# Fitting a helical minibinder to a Bacteroidales glycosyltransferase

The site on this Bacteroidales glycosyltransferase poses a problem of mixed chemistry. Its largely helical surface interleaves greasy side chains with lysines and arginines, so a binder has to cover nonpolar patches while accommodating positive charge beside them. Every structure and binding effect described here is computed, not measured.

Target sequence: MNVLIITRNFYPYNNIGSFRINSFAKYFRKAGNSVTVVAEGERDEAITWNGCDIHYIKDPIMTPKYLHNLEQKNKKWTLRRVIRALESRIFLGGPCIWRAKTCKKVEELFQKNNFDVVLSSYGPLTPHALVMKVLKKRYKFFWIADMRDEMSKLPYYSKIHTKRLAFYERNILEKADLVLSVSKPLIDDFKTMCSHDRFLEVRNGYDYEECYEVNFQPQFTMGYIGRFYWMATPDNFLRPFRN

Starting design, a 65-residue minibinder with three helices: MDFFQEVFEVFKEYLGPEQAESFVKKLIEVEALDKKDDGDDDRLDELEDLVEYGLYQLYSNVEKR

Folding the sequences together gives this model.
Amino acid sequence: MNVLIITRNFYPYNNIGSFRINSFAKYFRKAGNSVTVVAEGERDEAITWNGCDIHYIKDPIMTPKYLHNLEQKNKKWTLRRVIRALESRIFLGGPCIWRAKTCKKVEELFQKNNFDVVLSSYGPLTPHALVMKVLKKRYKFFWIADMRDEMSKLPYYSKIHTKRLAFYERNILEKADLVLSVSKPLIDDFKTMCSHDRFLEVRNGYDYEECYEVNFQPQFTMGYIGRFYWMATPDNFLRPFRN
Amino acid sequence: MDFFQEVFEVFKEYLGPEQAESFVKKLIEVEALDKKDDGDDDRLDELEDLVEYGLYQLYSNVEKR
């Protein structure tokens, strides 16, 4: 099968979110799938990593920290500063230029290949929104939404943005063919927001390559092999579930 | 200076005063719809997409210079 992963956090970033998605990419690859990843990076470039094709998309609106104070003291606002302020104030704190660039790249990839599976992940809801608002309207695939946080309940968003986040979360959860999450309590909360029960618990871990056989609980080991293998087979992804 | 006045002054440099005013009016409308309790979420979503596309076009044109 051809798998597309859309995420902001990915290799080579060194954080729990990137390790999780790195592991998904490696798992699909080891199961014999073609894997393409579109992620945020420092430059617009493409590489091969662990047999996966990675397309990095730079977010050009982000300002390095050493320039931040200079921008605040400048009486004349730049276009970048205006767009960053608009992204925070209007677009749910999401990187709208990165989303548009990523949408363009993903559409180019769809022109060259069909994808049987699209997996969207964190950051904040931007990859999920791209799949829901654009790709699902234009292409047919099995959509896996990796929902690691309940964004509508995070305390630093405004009440208005909290309502918009809840609207997007509810629609993503309802429209995804399969929802992944990190814990049973979080899955239980998500199930109250939609009409289906197509959820799979995949817990966070650290470097699966080093810990694959030793540190896994028996249930997690069966879940890793059985759930990911089960998801990767054509019978599980393509026929009974999508009808 | 008002936030949207700052936005207008910056957009004016790239779009001219007429197009900058039109764009800023759309941004104000998006924010107003977002603040309504029973706002039309589908309409807001469409308008957000429109202004996001416009921002990307503006950014892309400036980047080519």

Substitutions always refer to the binder. Each round modifies the current lead, which is initially the starting design.

## Round 1: L27I/R65Q

Flag on L27I/R65Q: a predicted affinity gain. On helix 2, leucine 27 touches the target's L86 and I90, while isoleucine keeps only L86. Position 65, at the binder's tail, has no stable contact either way, and the binder's F4 newly meets the target's R89. Shedding an arginine may suit a basic site, but the contacts do not explain the gain. Both substitutions carry forward.

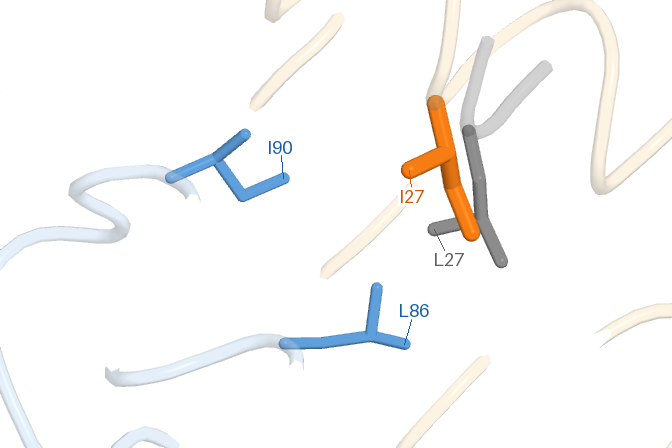
L27I beside the target's L86 and I90, with the old side chain gray, the new one orange and target residues blue. Here and below, any dashes link polar atoms that lie close in one sampled model; some don't hold up in repeat predictions, and the text doesn't count them.

## Round 2: D45I/Y59E

In terms of predicted binding, D45I/Y59E is a large step backward from the current lead. On helix 3, position 45 trades a salt bridge with the target's R164 for nonpolar contact with K133 and F167. Glutamate 59 pairs with the target's R80 but leaves I97, and placing its charge near P60 and I83 may be costly. The lead stays.

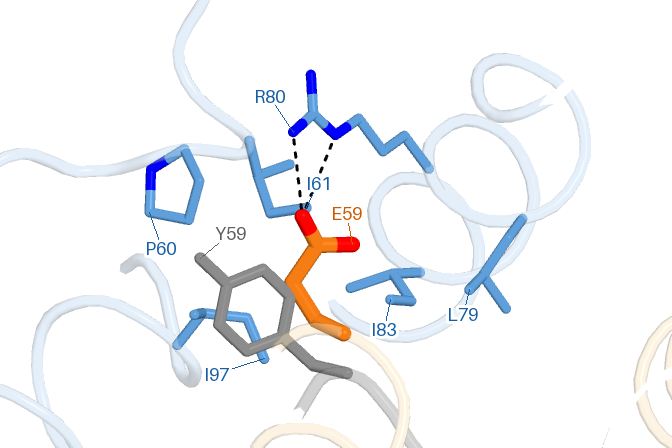
Y59E among the target's P60, R80, I83 and I97.

## Round 3: F11Y/I27M

Binding-wise, the F11Y/I27M variant is predicted to be severely impaired. Phenylalanine 11 on helix 1 rests against the target's L79 and V82, whereas tyrosine finds no lasting contact, perhaps because its hydroxyl fits this greasy patch poorly. Methionine 27 reaches the target's I90 as well as L86, but the pair is dropped.

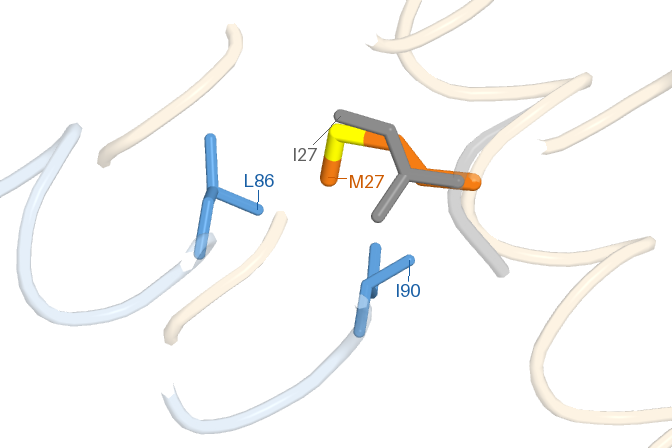
I27M near the target's L86 and I90.

## Round 4: G39K/Y59I

The G39K/Y59I variant is expected to bind less tightly than the current lead. Loop position 39 only grazes the target, at K163 before and R164 after, so lysine may add repulsion with little in return. Isoleucine 59 keeps the target's I97 and exchanges P60 for I61, L79 and I83. Despite the broader nonpolar contact, neither substitution is kept.

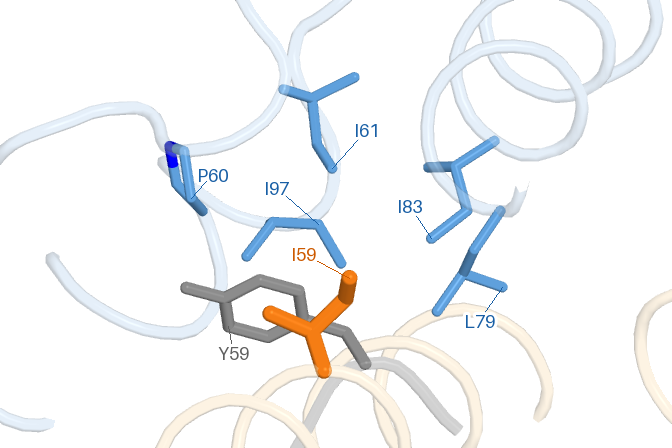
Y59I with the target's P60, I61, L79, I83 and I97.

## Round 5: F4D/L44Q

F4D/L44Q on the target: a large predicted impairment. Phenylalanine 4 lies against the target's R89, which aspartate hardly reaches despite its complementary charge. Position 44 contacts the target's R164 as either leucine or glutamine. Both substitutions remove nonpolar surface that may cover an arginine's hydrocarbon stem or support the binder's fold. The lead holds.

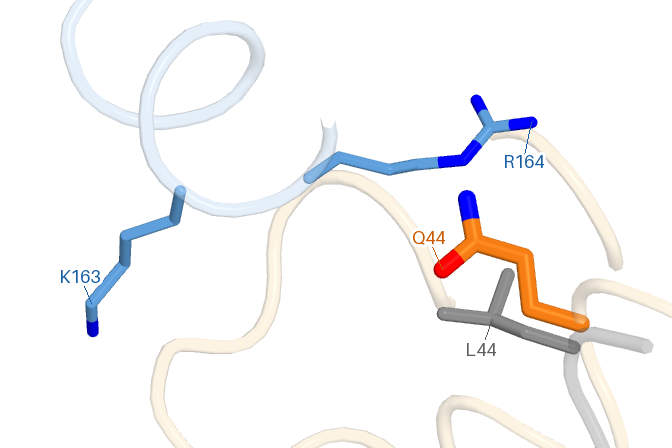
L44Q next to the target's K163 and R164.

## Round 6: V10T/Y56R

Flag on V10T/Y56R: a large predicted affinity loss. Threonine 10 retains valine's contacts with the target's L79 and V82 but loses W77, and brings a hydroxyl to a nonpolar surface. Arginine 56 keeps the target's A100 and gives up I97, while adding positive charge near a basic helix. Either could be responsible, and both are discarded.

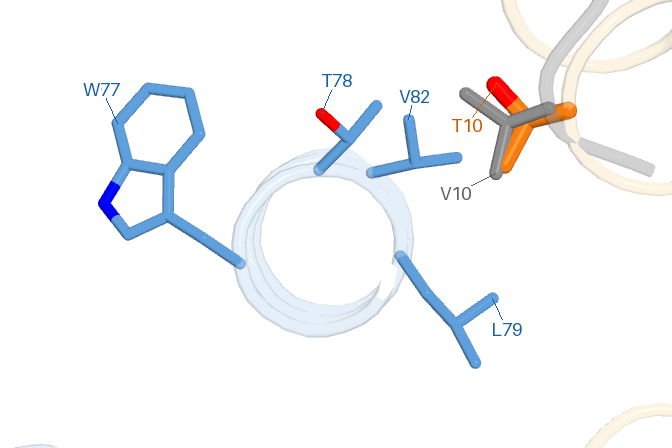
V10T facing the target's W77, T78, L79 and V82.

## Round 7: E48D/L58V

In terms of computed binding, E48D/L58V falls far behind the current lead. Aspartate 48 preserves the salt bridge to the target's R164 and the hydrogen bond to Y168, but loses L92. Valine 58 still touches the target's L79. Shorter, less helix-friendly residues may unsettle helix 3, and several helix 1 contacts also disappear. The lead is unchanged.

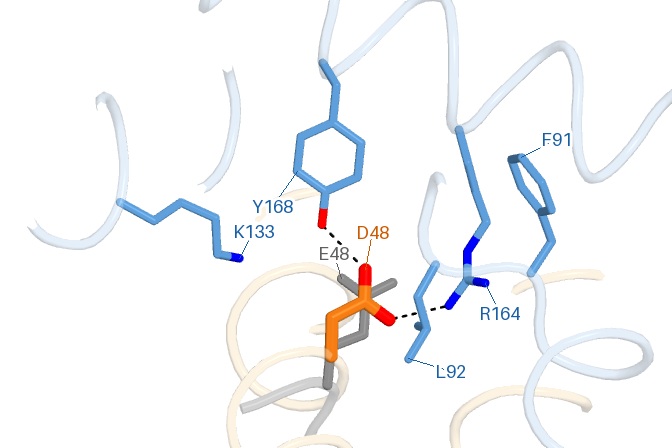
E48D with the target's F91, L92, R164 and Y168.

## Round 8: F3H/I27L

Binding-wise, the F3H/I27L variant is modelled as much weaker. Phenylalanine 3 spans the target's W77, A85, L86 and R89. Histidine keeps only R89, and its new hydrogen bond there probably cannot repay the lost hydrophobic cover. Leucine 27 restores the original contact with the target's I90. Neither carries forward.

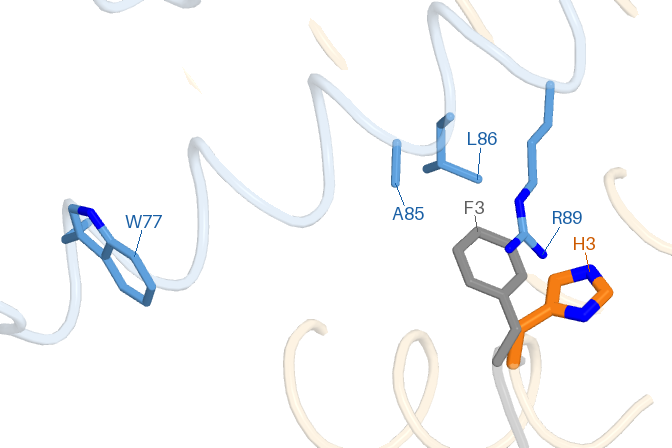
F3H against the target's W77, A85, L86 and R89.

## Round 9: V7A/E31D

The V7A/E31D variant should, by prediction, bind less tightly than the current lead. Alanine 7 scarcely reaches the target's V82, which valine contacts directly. Aspartate 31 keeps the salt bridge to the target's R89 but loses glutamate's packing against R89 and I90. Side-chain reach may matter even when charge is conserved. The pair is set aside.

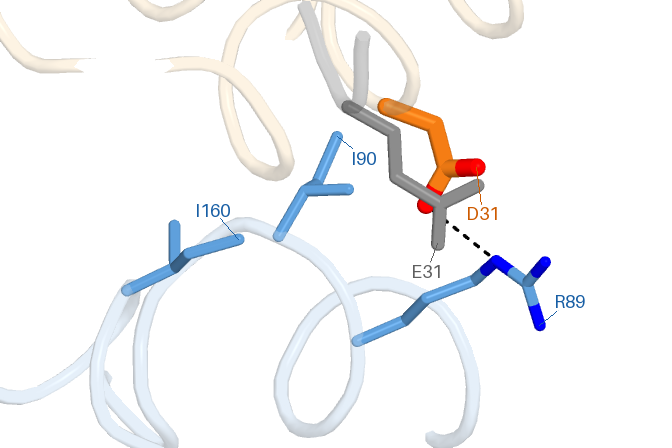
E31D near the target's R89 and I90.

## Round 10: E31K/E48I

E31K/E48I on the target: a predicted impairment. Lysine 31 only brushes the target's R89, now a like charge. Isoleucine 48 lies against the target's F91 and R164 but can form neither the R164 salt bridge nor the Y168 hydrogen bond. Losing acidic partners for these arginines is a plausible cost, and the lead stays.

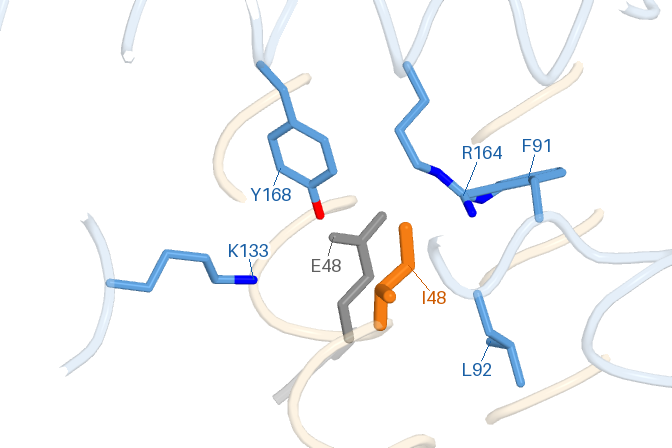
E48I among the target's F91, L92, R164 and Y168.

## Round 11: F4P/D45S

Flag on F4P/D45S: a computed affinity loss. Proline 4 abandons the target's R89 and may disturb the start of helix 1, where neighboring binder residues lose W77 and V82 contacts. Serine 45 replaces the salt bridge to the target's R164 with a hydrogen bond to K133, probably a weaker interaction. Both are dropped.

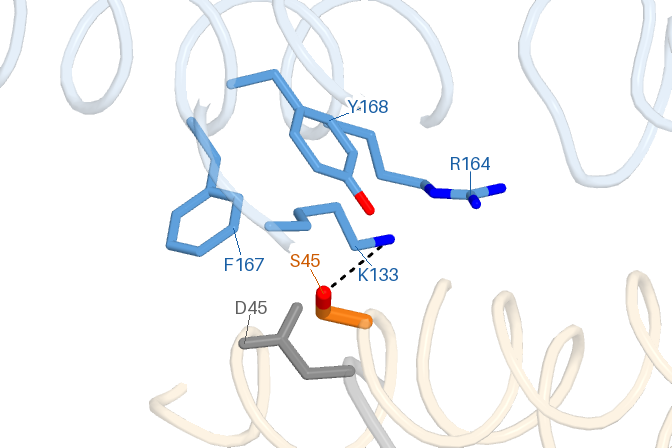
D45S beside the target's K133 and R164.

## Round 12: V10I/D45Y

In terms of predicted binding, V10I/D45Y is a step backward from the current lead. Isoleucine 10 adds the target's T78 to valine's contacts. Tyrosine 45 spreads across the target's M132, K133, F167 and Y168 but forfeits the R164 salt bridge. Isoleucine and serine at 45 also appear in weaker designs, suggesting that the acid matters, although no variant isolates it. The lead holds.

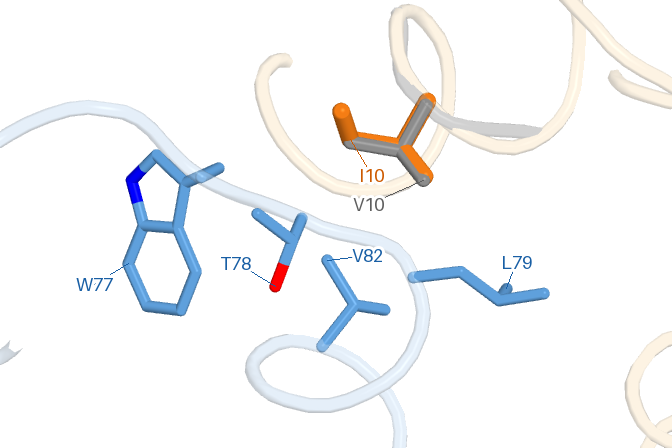
V10I with the target's W77, T78, L79 and V82.

## Round 13: I27M/D34A

Binding-wise, the I27M/D34A variant is predicted to be impaired. Methionine 27 again adds the target's I90. Alanine 34, on helix 2, gives up aspartate's contact with the target's R164 and makes a backbone hydrogen bond to K163 instead. Removing an acid from this basic corner may hurt, but methionine could share the blame. Neither is kept.

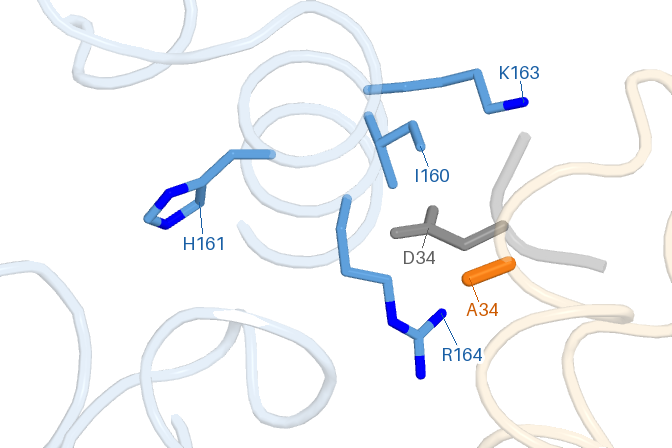
D34A near the target's K163 and R164.

## Round 14: E6Y/D41Y

The E6Y/D41Y variant is expected to bind more tightly than the current lead. Position 6 moves from the target's W77 to V82, and the binder's E13 switches its salt bridge from the target's K76 to K75. On helix 3, tyrosine 41 gives up aspartate's salt bridges to the target's K163 and R164, lying against both while keeping F167.

An aromatic ring can cover the stems of basic side chains, which may outweigh exposed ion pairs here. The two tyrosines cannot be credited separately, and both carry forward.

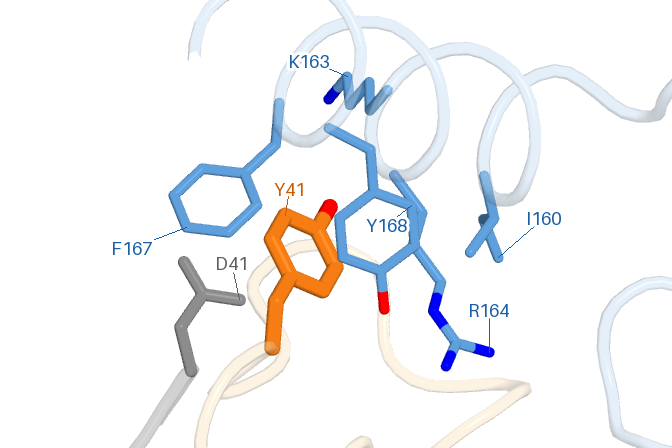
D41Y against the target's K163, R164 and F167.

## Round 15: F3L/L58V

F3L/L58V on the target: a severe computed impairment. Leucine 3 keeps the target's A85 and R89 but, like histidine earlier, loses L86, which suggests that the phenyl ring's reach is useful. Valine 58 retains the target's L79, yet again belongs to a much weaker design and may contribute. The lead is unchanged.

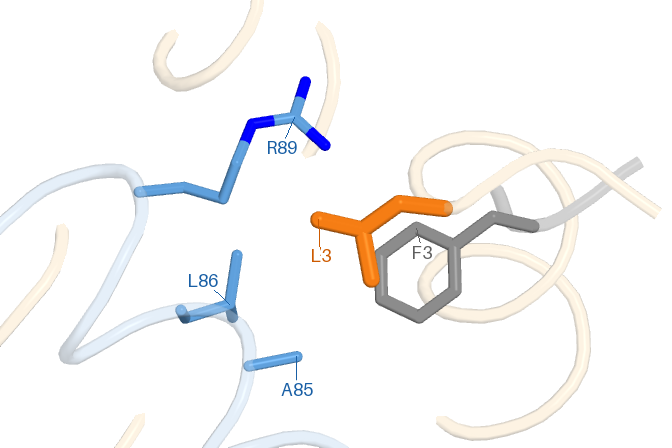
F3L facing the target's A85, L86 and R89.

## Round 16: Y41F/E48A

Flag on Y41F/E48A: a steep predicted affinity loss. Phenylalanine 41 keeps the target's F167 but leaves K163 and R164. Alanine 48 loses glutamate's salt bridge to the target's R164, along with its packing and backbone hydrogen bond at F91. The binder's D34 also releases the target's H161 and R164. The network around R164 seems to unravel, and both substitutions are discarded.

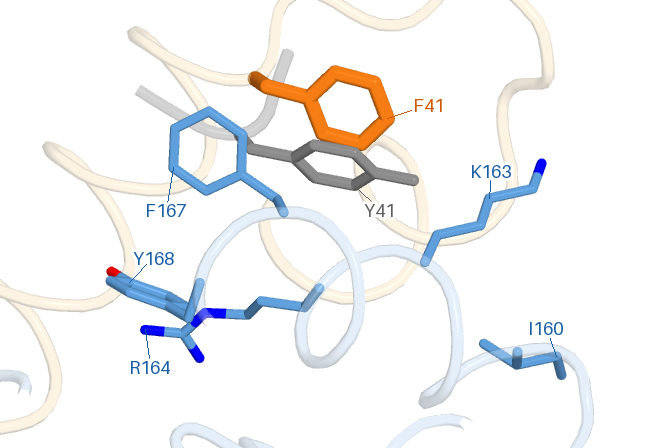
Y41F with the target's K163, R164 and F167.

## Round 17: E31S/E52D

In terms of modelled binding, E31S/E52D is a step down from the current lead. Serine 31 loses the target's R89 and only skims I90. Aspartate 52 keeps the target's C96 and the R99 salt bridge but no longer reaches F91 or A100. Glutamate's longer stem probably supplies useful packing at both positions. The lead stays.

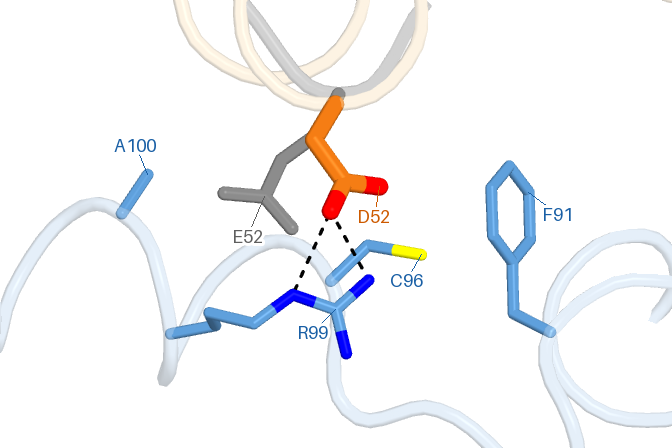
E52D among the target's F91, C96, R99 and A100.

## Round 18: L44F/V51A

Binding-wise, the L44F/V51A variant is predicted to be greatly impaired. Phenylalanine 44 still meets the target's R164, and alanine 51 still meets F91, so these contacts alone do not explain the loss. Altered bulk may shift helix 3, since the binder's E48 loses its hydrogen bond to the target's F91 backbone and engages K133 and Y168. The pair is not kept.

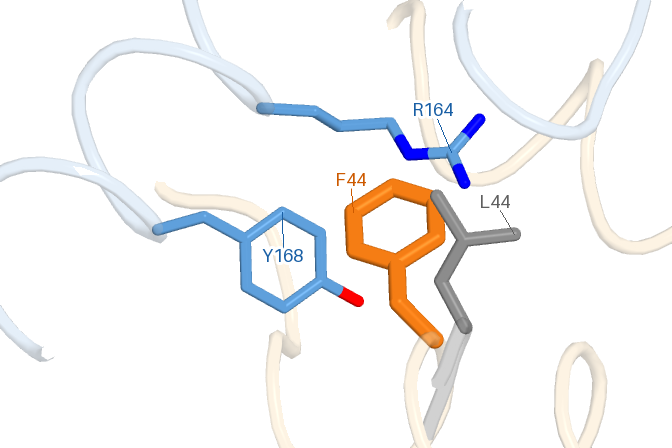
L44F beside the target's R164 and Y168.

## The final design

The best design comes from round 14 and carries E6Y/L27I/D41Y/R65Q. It is predicted to bind far better than the starting design, with a confidently modelled interface.

Final sequence: MDFFQYVFEVFKEYLGPEQAESFVKKIIEVEALDKKDDGDYDRLDELEDLVEYGLYQLYSNVEKQ

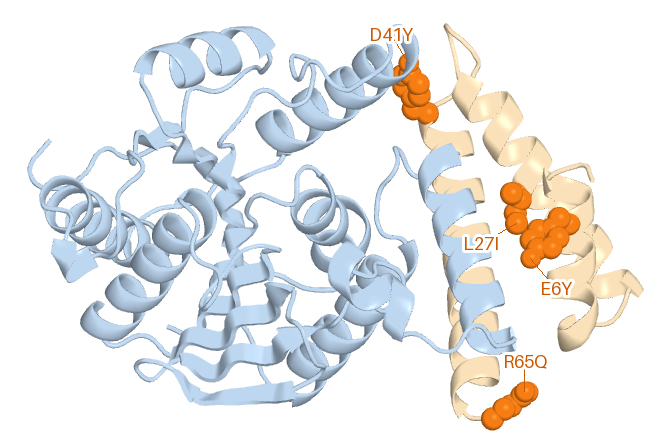
The final complex, with the target pale blue, the binder pale orange and side chains that differ from the start as orange spheres.

## What this target wants

The predictions favor hydrophobic cover for the target's L79, V82, L86, I90 and F91, supplied by the binder's F3, V7, V10, F11, I27, V30, V51, L55 and L58. They also favor tyrosines at binder positions 56 and 59 by the target's I97, at 6 by V82, and at 41 across K163, R164 and F167.

Acids appear most useful when they also pack: the binder's E31 at the target's R89, E48 at R164 and F91, and E52 at R99. The binder's D34, L44 and D45 complete the region around the target's R164 and Y168.

Because substitutions come in pairs, these preferences remain inferences. The predictions argue against shortening the contacting glutamates, shrinking the hydrophobic side chains or making them polar, and adding positive charge at the interface. Extra contacts alone do not ensure better predicted binding.